The chemical problem here is how to cover a broad β-sheet face on which greasy side chains alternate with polar ones. Covering the greasy ones means taking water away from their neighbors, which generally costs energy unless the binder supplies hydrogen bonds in its place. The target is an NTF2-related export protein 2-like protein from Pancrustacea.

Target sequence: MSVLELKDDKSLNTEATVTAQEFVKKFYEVLDKRRHTLSKLYLDTGTLVWNGNSVTGADAIQAFLETLPTSEHTVICVDAQAVSSAAVDAQTTVLIVVSGQVRLKNTTRSFQQHFMLTAQERKWKVVTDCFRFQELVS

The starting minibinder, 78 residues long: MIIFELKKDEKGLLIPVPVEEKDADRIYSEIAKAGDDFFARLYHLYRQNGKLYLSFAPIKKYNGKIYLIIGSRELKEQ

A model of the two together, with the target as the first chain:
């Protein structure tokens, strides 16, 4: 196998990062302030793993998150990468990692969250969402 | 750490399906030994509360299948 072509990874990462920053801002605004509309951000078949608890389906994910206390997320870092089209055919896909802090009632906790997004009908939708509190990371 | 296999649904959309827990450690170990057949290599190194963490979500082909591996770990500094 020949040496892989050097691509402008900075440019590709910049585009994915801008997309991710815009999506993440919207995601936490909806989650924190308009949680009853959150299912619109997920694919119908989307999945959430919340501290090891799996939930499948946009409506089920919203219902689960609505059982949790009101939150205020503060994003500290966002990083993102576009997924190679070879892996996902015609599906446009971005991976995102978020680290930050969330205030829940009287407690502030560090968290990390991963998103796999795909473009559907000209909108970004969550295919997979994995959330963990930082202290649960060994 | 959670491992998904990307599978096509009946509409042709790739969706992540969790790998069963009994298989996860074996699959991760085998993928870690495999070569660099990455479709994405999202690794994020950050410091929080005085500790160093690596957060990751690579997408990698192994043995004819495509896996998404999501996890995070504290890195011990030397």
């Amino acid at each position: 196998m020949s040496v892989l072509e050097l691509k402008d990874d900075k440019s590709l990462n910049t585009e994915a990062t801008v997309t991710a920053q815009e999506f993440v801002k919207k995601f936490y605004e909806v989650l924190d302030k308009r949680r009853h509309t959150l299912s619109k951000l997920y694919l119908d078949t989307g999945t959430l793993v919340w501290n090891g608890n799996s939930v499948t389906g946009a409506d089920a994910i919203q219902a689960f998150l609505e059982t949790l206390p009101t939150s205020e997320h503060t994003v500290i870092c966002v990083d993102a990468q576009a997924v190679s089209s070879a892996a996902v055919d015609a599906q446009t896909t971005v991976l995102i990692v978020v680290s930050g802090q969330v205030r829940l009632k009287n407690t502030t906790r560090s968290f990390q969250q991963h998103f796999m997004l795909t473009a559907q009908e000209r909108k970004w939708k969550v295919v997979t969402d994995c959330f963990r509190f930082q202290e649960l990371v060994s | 750490m959670i491992i998904f296999e990307l599978k096509k649904d009946e509409k042709g959309l790739l969706i992540p399906v969790p790998v069963e827990e009994k298989d996860a450690d074996r699959i991760y170990s085998e993928i870690a030994k495999a070569g660099d057949d990455f479709f994405a290599r999202l690794y994020h190194l950050y410091r929080q509360n005085g500790k160093l963490y690596l957060s990751f979500a690579p997408i990698k082909k192994y043995n004819g299948k495509i896996y998404l591996i999501i996890g995070s770990r504290e890195l011990k500094e030397q």

All structures and outcomes below are computed predictions, plausible but never checked by experiment. Each candidate is made from the best design so far, which I call the reference.

The first candidate combines H44I, I70T and S72Q. The binder's His44 rests on the target's Asp79 and Val97, Ile70 lies against target His114 and Cys130, and Ser72 hydrogen-bonds to target Gln112 and touches Val137. The variant's predicted grip on the target loosens. Ile44 keeps the same neighbors, Thr70 only grazes its partners, and Gln72 leans on target Gln112 and Arg132 without the hydrogen bond. Thinner packing and lost polar pairing could both contribute.

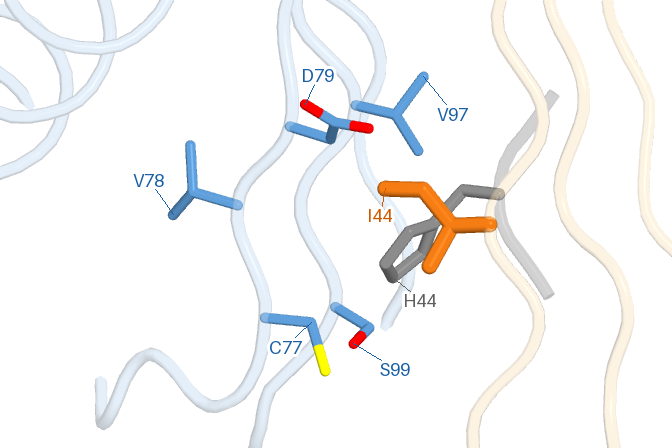
H44I beside target Asp79, Val97 and Ser99, with the old side chain gray, the new one orange and target residues blue. Only one of the repeated predictions is pictured each time, with dashes for its possible hydrogen bonds; the description keeps to bonds found in a majority of the models.

Next come A40N, G71P and S72D. The binder's Ala40 touches target Val83, Gly71 skims target Gln112 and His114, and Ser72 bonds to that same glutamine. Relative to the reference, the modelled interaction is weaker. No reliable bound arrangement emerges, so contacts cannot explain it, although proline is generally awkward within a strand.

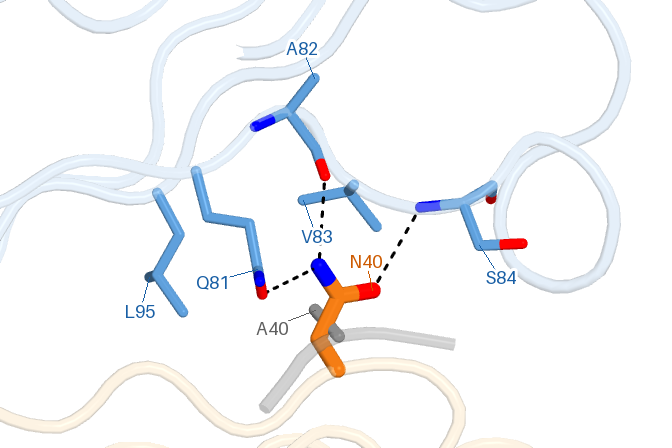
A40N near target Gln81, Val83 and Ser84.

F56D and I70N replace a phenylalanine whose backbone bonds to target His114 and the isoleucine covering target His114 and Cys130. Placed in the reference, the pair shifts predicted binding very unfavorably. The model cannot place this binder with confidence. Making both hydrophobic strand residues polar may damage the fold as well as the interface.

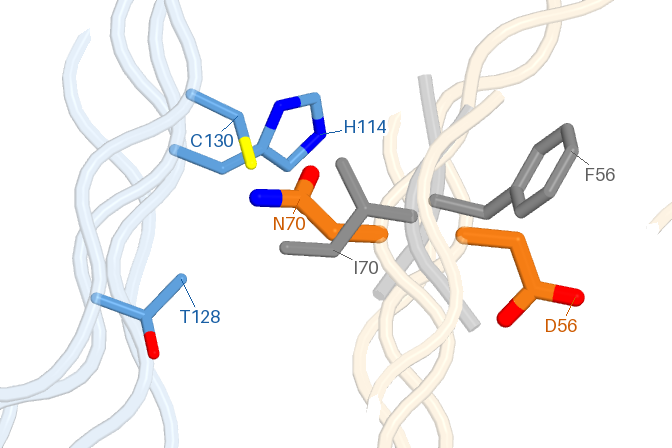
I70N and F56D, overlaid on the earlier pose, with target His114, Thr128 and Cys130.

I59V trims a side chain that sits against target Val83 and Leu95. The model expects binding to hold at about the same level. Val59 still reaches Val83 but not Leu95, and hydrogen bonds from binder Leu42 and Ser55 drop out. These losses seem tolerable, but the change is not kept.

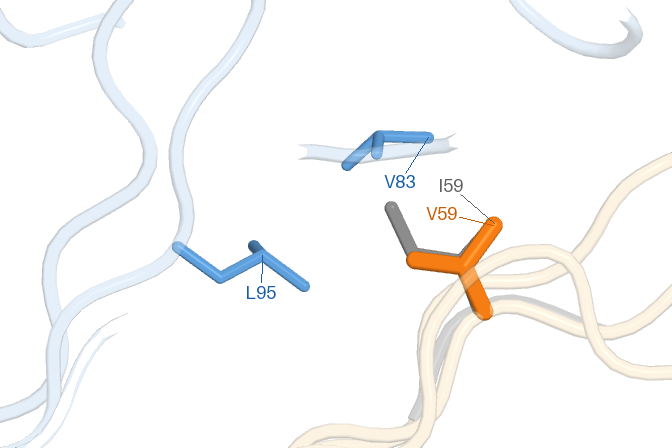
I59V with target Val83 and Leu95.

F39V alters a residue that pairs backbone to backbone with target Ser84 and lies across Ser84, Ala86 and Ala87. If you make this change, predicted binding roughly stays put. Val39 retains only Ala87, binder Ile66 loses that same alanine, and binder Ile15 picks up target Val127. The ring appears dispensable in this setting, though the reference keeps it.

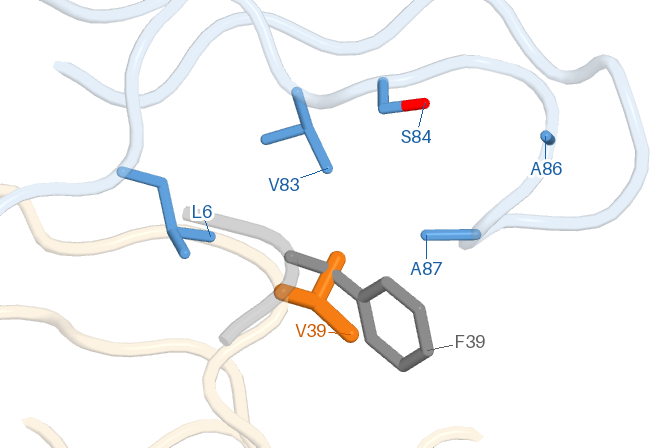
F39V beside target Ser84, Ala86 and Ala87.

S55W replaces a serine that hydrogen-bonds to target Gln112 and His114. Judged against the reference, it confers diminished predicted binding. There is no trustworthy pose to inspect, but an indole is probably too bulky for a spot where a small hydroxyl fits between polar side chains.

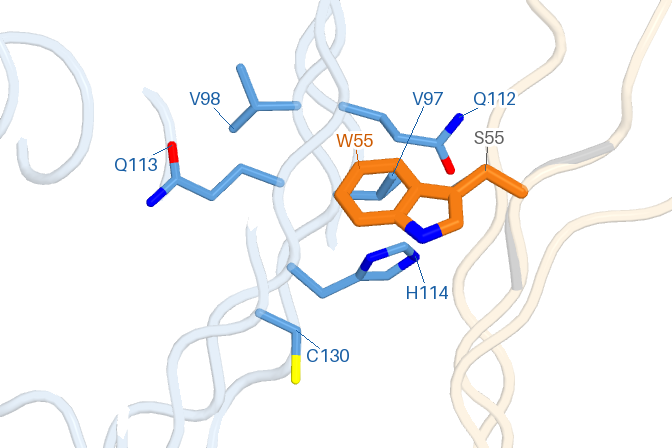
S55W, overlaid on the earlier pose, among target Val97, Gln112 and His114.

L42M comes paired with N49F. The binder's Leu42 nestles between the target stretches Asp79 to Gln81 and Leu95 to Val97, with a backbone bond to Gln81, while loop residue Asn49 brushes target Ser110. The modelled grip loosens. Met42 loses Ile96 and the backbone bond, Phe49 settles on Ser110, and binder Tyr53 and Ser72 leave target Val137. The added aromatic contact apparently does not make up for the losses.

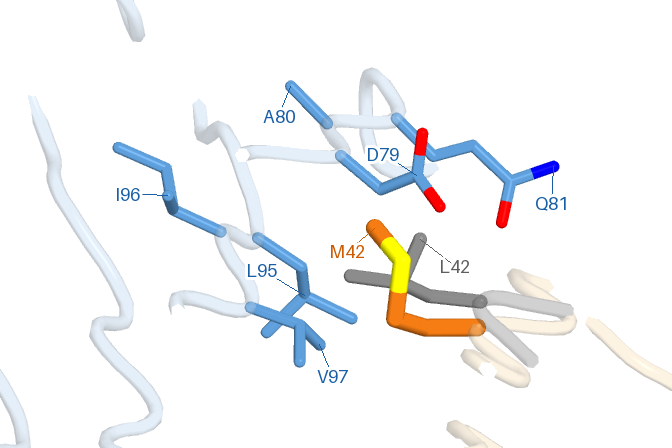
L42M against target Asp79 to Gln81 and Leu95 to Val97.

K8I and H44Q replace a lysine salt-bridged to target Asp89 and the histidine resting on target Asp79 and Val97. Relative to the reference, they make the predicted interaction stronger, and both are carried forward. Ile8 lies against target Val88 and Asp89. Gln44 touches target Cys77 and Val97 and hydrogen-bonds to Asp79 and Ser99. Its amide plausibly satisfies polar groups that histidine did not, and an exposed salt bridge is often cheap to give up, but neither change is tested alone.

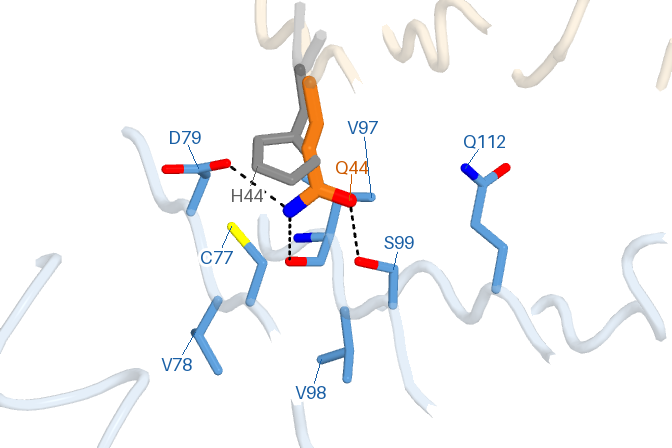
H44Q with target Cys77, Asp79, Val97 and Ser99.

L42M now appears by itself, at the leucine seated between the target strands bearing Asp79 and Val97. Placed in the new reference, it shifts computed binding unfavorably. Met42 touches the same residues, but binder Phe39 loses its backbone pairing with target Ser84, and binder Ile8 and Leu14 come off target Val88. The longer, more flexible side chain may seat the binder differently.

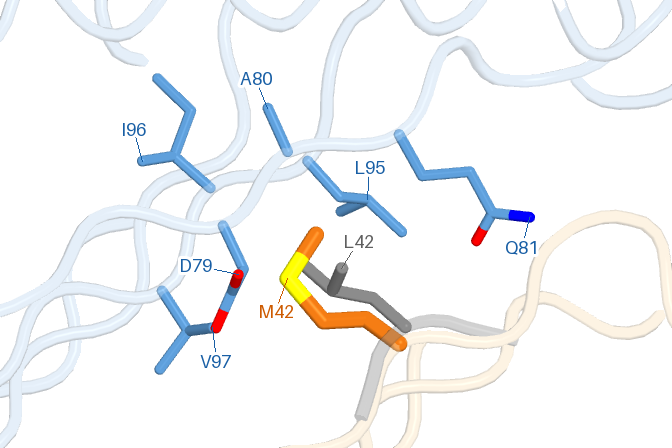
L42M amid target Asp79, Gln81, Leu95 and Val97.

Y46V removes a tyrosine that, in the current reference, touches and hydrogen-bonds to target Gln134. The model expects binding to rise, and the change joins the reference. Val46 sits on target Ser99, binder Gln44 gains a bond to the backbone of target Cys77, and binder Gln48 bonds to target Gln134 and the Gly100 backbone. A compact, strand-favoring valine probably lets its neighbors engage better, outweighing contacts lost at binder Leu14 and Ser55.

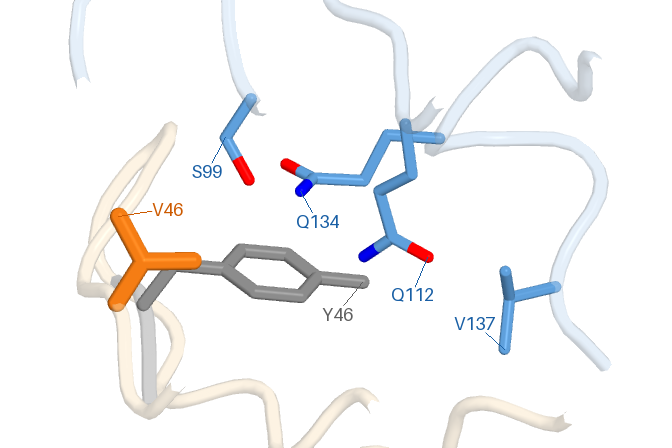
Y46V near target Ser99, Gln112 and Gln134.

L42V shortens the leucine that spans target Asp79 to Gln81 and Leu95 to Val97. If you make it, expected binding stays about where it was, and leucine remains. Val42 gives up Ala80 and Ile96, while contacts appear elsewhere, including backbone pairing between binder Glu74 and target Ser138. A smaller branched hydrophobe seems adequate, perhaps helped by those gains.

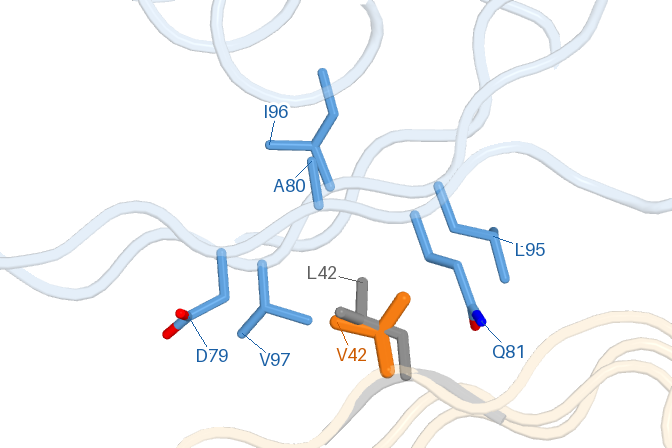
L42V with target Asp79, Gln81, Leu95 and Val97.

A40F and L42T change the alanine on target Val83 and that same leucine over target Leu95 and Val97. Judged against the reference, they confer greatly diminished binding in the model. Neither new residue keeps a stable hold on the target, and binder Phe39 parts from target Ser84. Bulk at position 40, a hydroxyl at 42, or both may lift this end of the strand away.

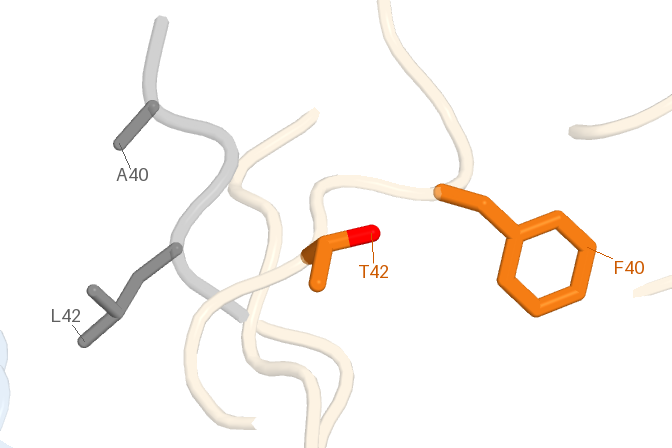
L42T and A40F, with the old binder overlaid on the new pose and no target residue near enough to draw.

P18I, R41L and G71D arrive together. The binder's Pro18 grazes target Thr47 and Ser54, Arg41 bonds through its backbone to target Gln81, and Gly71 just reaches target His114. The predicted grip tightens, and all three are kept. Ile18 now rests properly on Thr47, Leu41 preserves the backbone bond, and Asp71 has no lasting target contact. Binder Gln44 loses its bond to target Cys77. Replacing proline may improve both strand geometry and packing, but the credit cannot be divided.

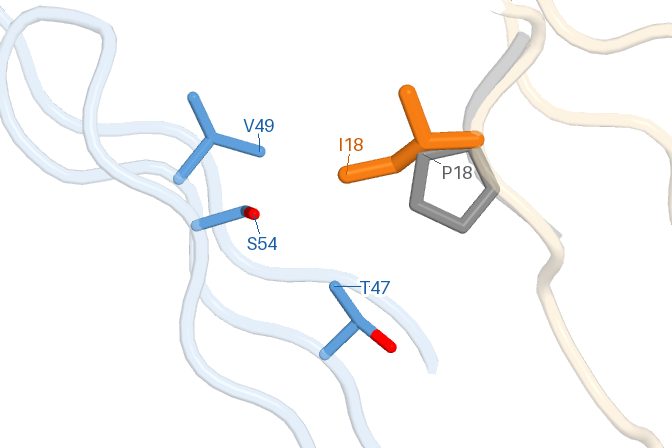
P18I beside target Thr47, Val49 and Ser54.

A40K puts a long, charged side chain where alanine meets target Val83. Relative to the reference, the computed interaction is weaker. Lys40 touches target Gln81 and Val83, and binder Lys61 reaches target Ala86 and Ala87, but Phe39 again loses its pairing with target Ser84. As with the phenylalanine candidate, extra size here may displace the neighboring backbone.

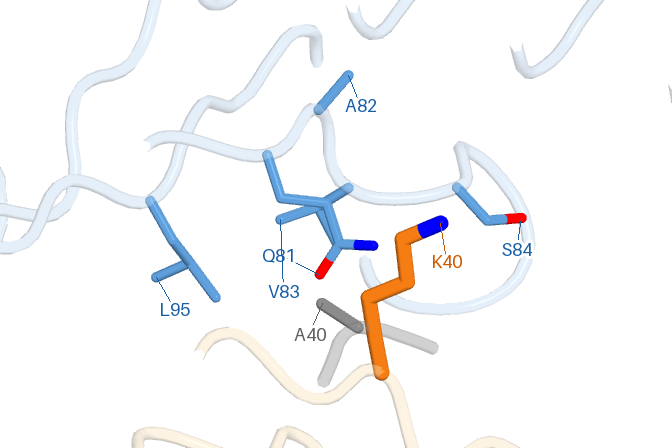
A40K near target Gln81, Val83 and Ser84.

I59V and I70V each remove one carbon, the first over target Val83 and Leu95, the second over target His114 and Cys130. Placed in the reference, they shift predicted binding sharply for the worse, leaving no dependable pose. Since I59V alone is roughly neutral in the starting design, suspicion falls on position 70, although the background differs and the two trims may compound.

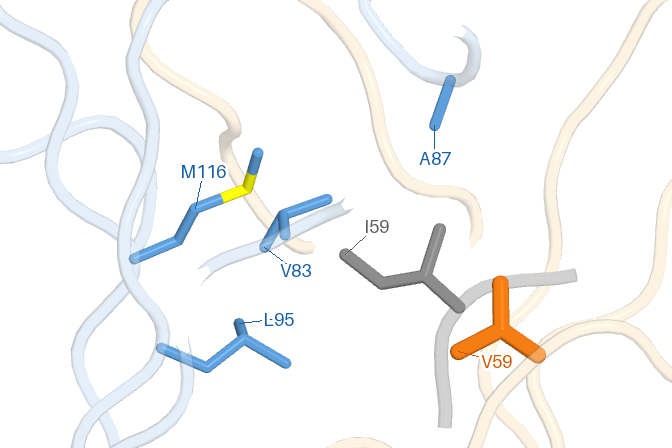
I59V, overlaid on the earlier pose, with target Val83, Leu95 and Met116.

Q44T and A57Q replace the glutamine bonded to target Asp79 and Ser99 and an alanine in slight contact with target Leu95 and His114. The model expects binding to fall steeply, and it finds no convincing placement. Threonine may be too short to reach the glutamine's partners, while Gln57 may crowd the interface.

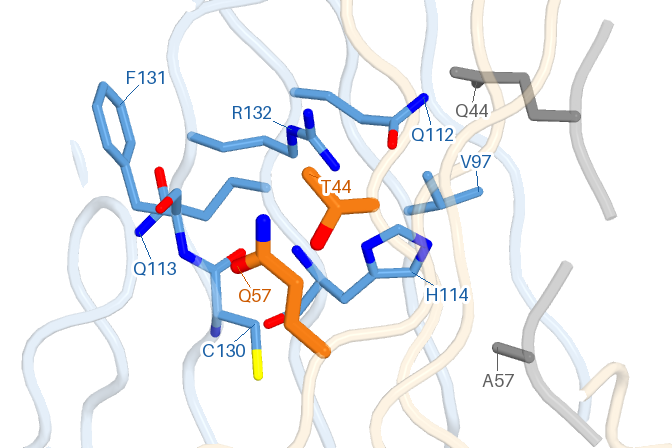
Q44T and A57Q, overlaid on the earlier pose, near target Val97, Gln112 and His114.

L41M and Q44L alter the leucine whose backbone bonds to target Gln81 and, again, the glutamine bridging target Asp79 and Ser99. If you make both, predicted binding goes down a long way. The bound geometry is uncertain, but methionine can offer the same backbone bond, whereas leucine cannot replace an amide's hydrogen bonds. That makes Q44L the likelier cause, though it is not isolated.

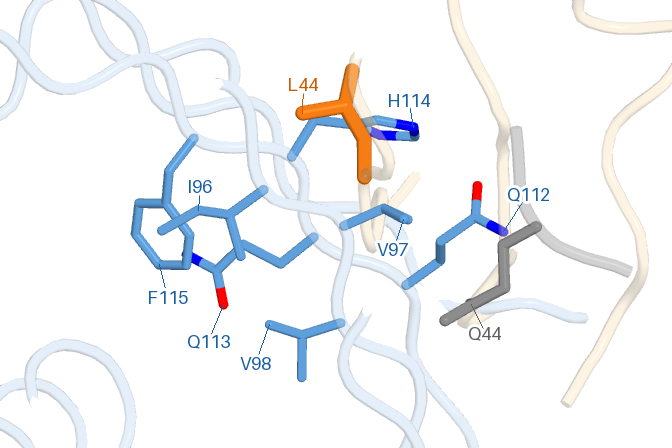
Q44L, overlaid on the earlier pose, with target Val97, Gln112 and His114.

The best design overall carries K8I, P18I, R41L, H44Q, Y46V and G71D. Its predicted binding is far better than that of the starting design, and its interface is modelled with confidence.

Final sequence: MIIFELKIDEKGLLIPVIVEEKDADRIYSEIAKAGDDFFALLYQLVRQNGKLYLSFAPIKKYNGKIYLIIDSRELKEQ

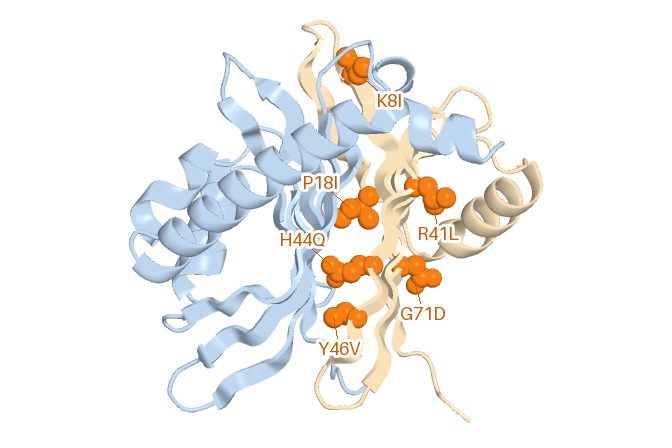
The final complex, with the target pale blue, the binder pale orange and side chains that differ from the start as orange spheres.

For this target, the predictions favor well-fitted branched hydrophobes interspersed with hydrogen-bonding side chains. Binder position 42, over target Leu95 and Val97, suits leucine and tolerates valine, while methionine does worse. Position 70 is best left as isoleucine over target His114 and Cys130: every candidate that alters it loses ground, though always alongside other changes. Valine is preferred to tyrosine at 46. Ile8 on target Val88 and Ile18 on target Thr47 extend the packing supplied by binder Phe4, Leu14 and Pro16, although neither is tested alone.

On the polar side, the predictions favor glutamine at 44, facing target Asp79 and Ser99, with the same caveat. The best design also keeps Gln48 bonded to target Gly100 and Gln134, and small hydroxyls at 55 and 72 for target His114 and Gln112. Position 40 is best kept small, which seems to preserve the adjacent backbone pairing with target Ser84. The things to avoid, by these predictions, are bulk at 40 or 55, a shorter or polar residue at 70, and a side chain at 44 that cannot reach and bond to its polar partners.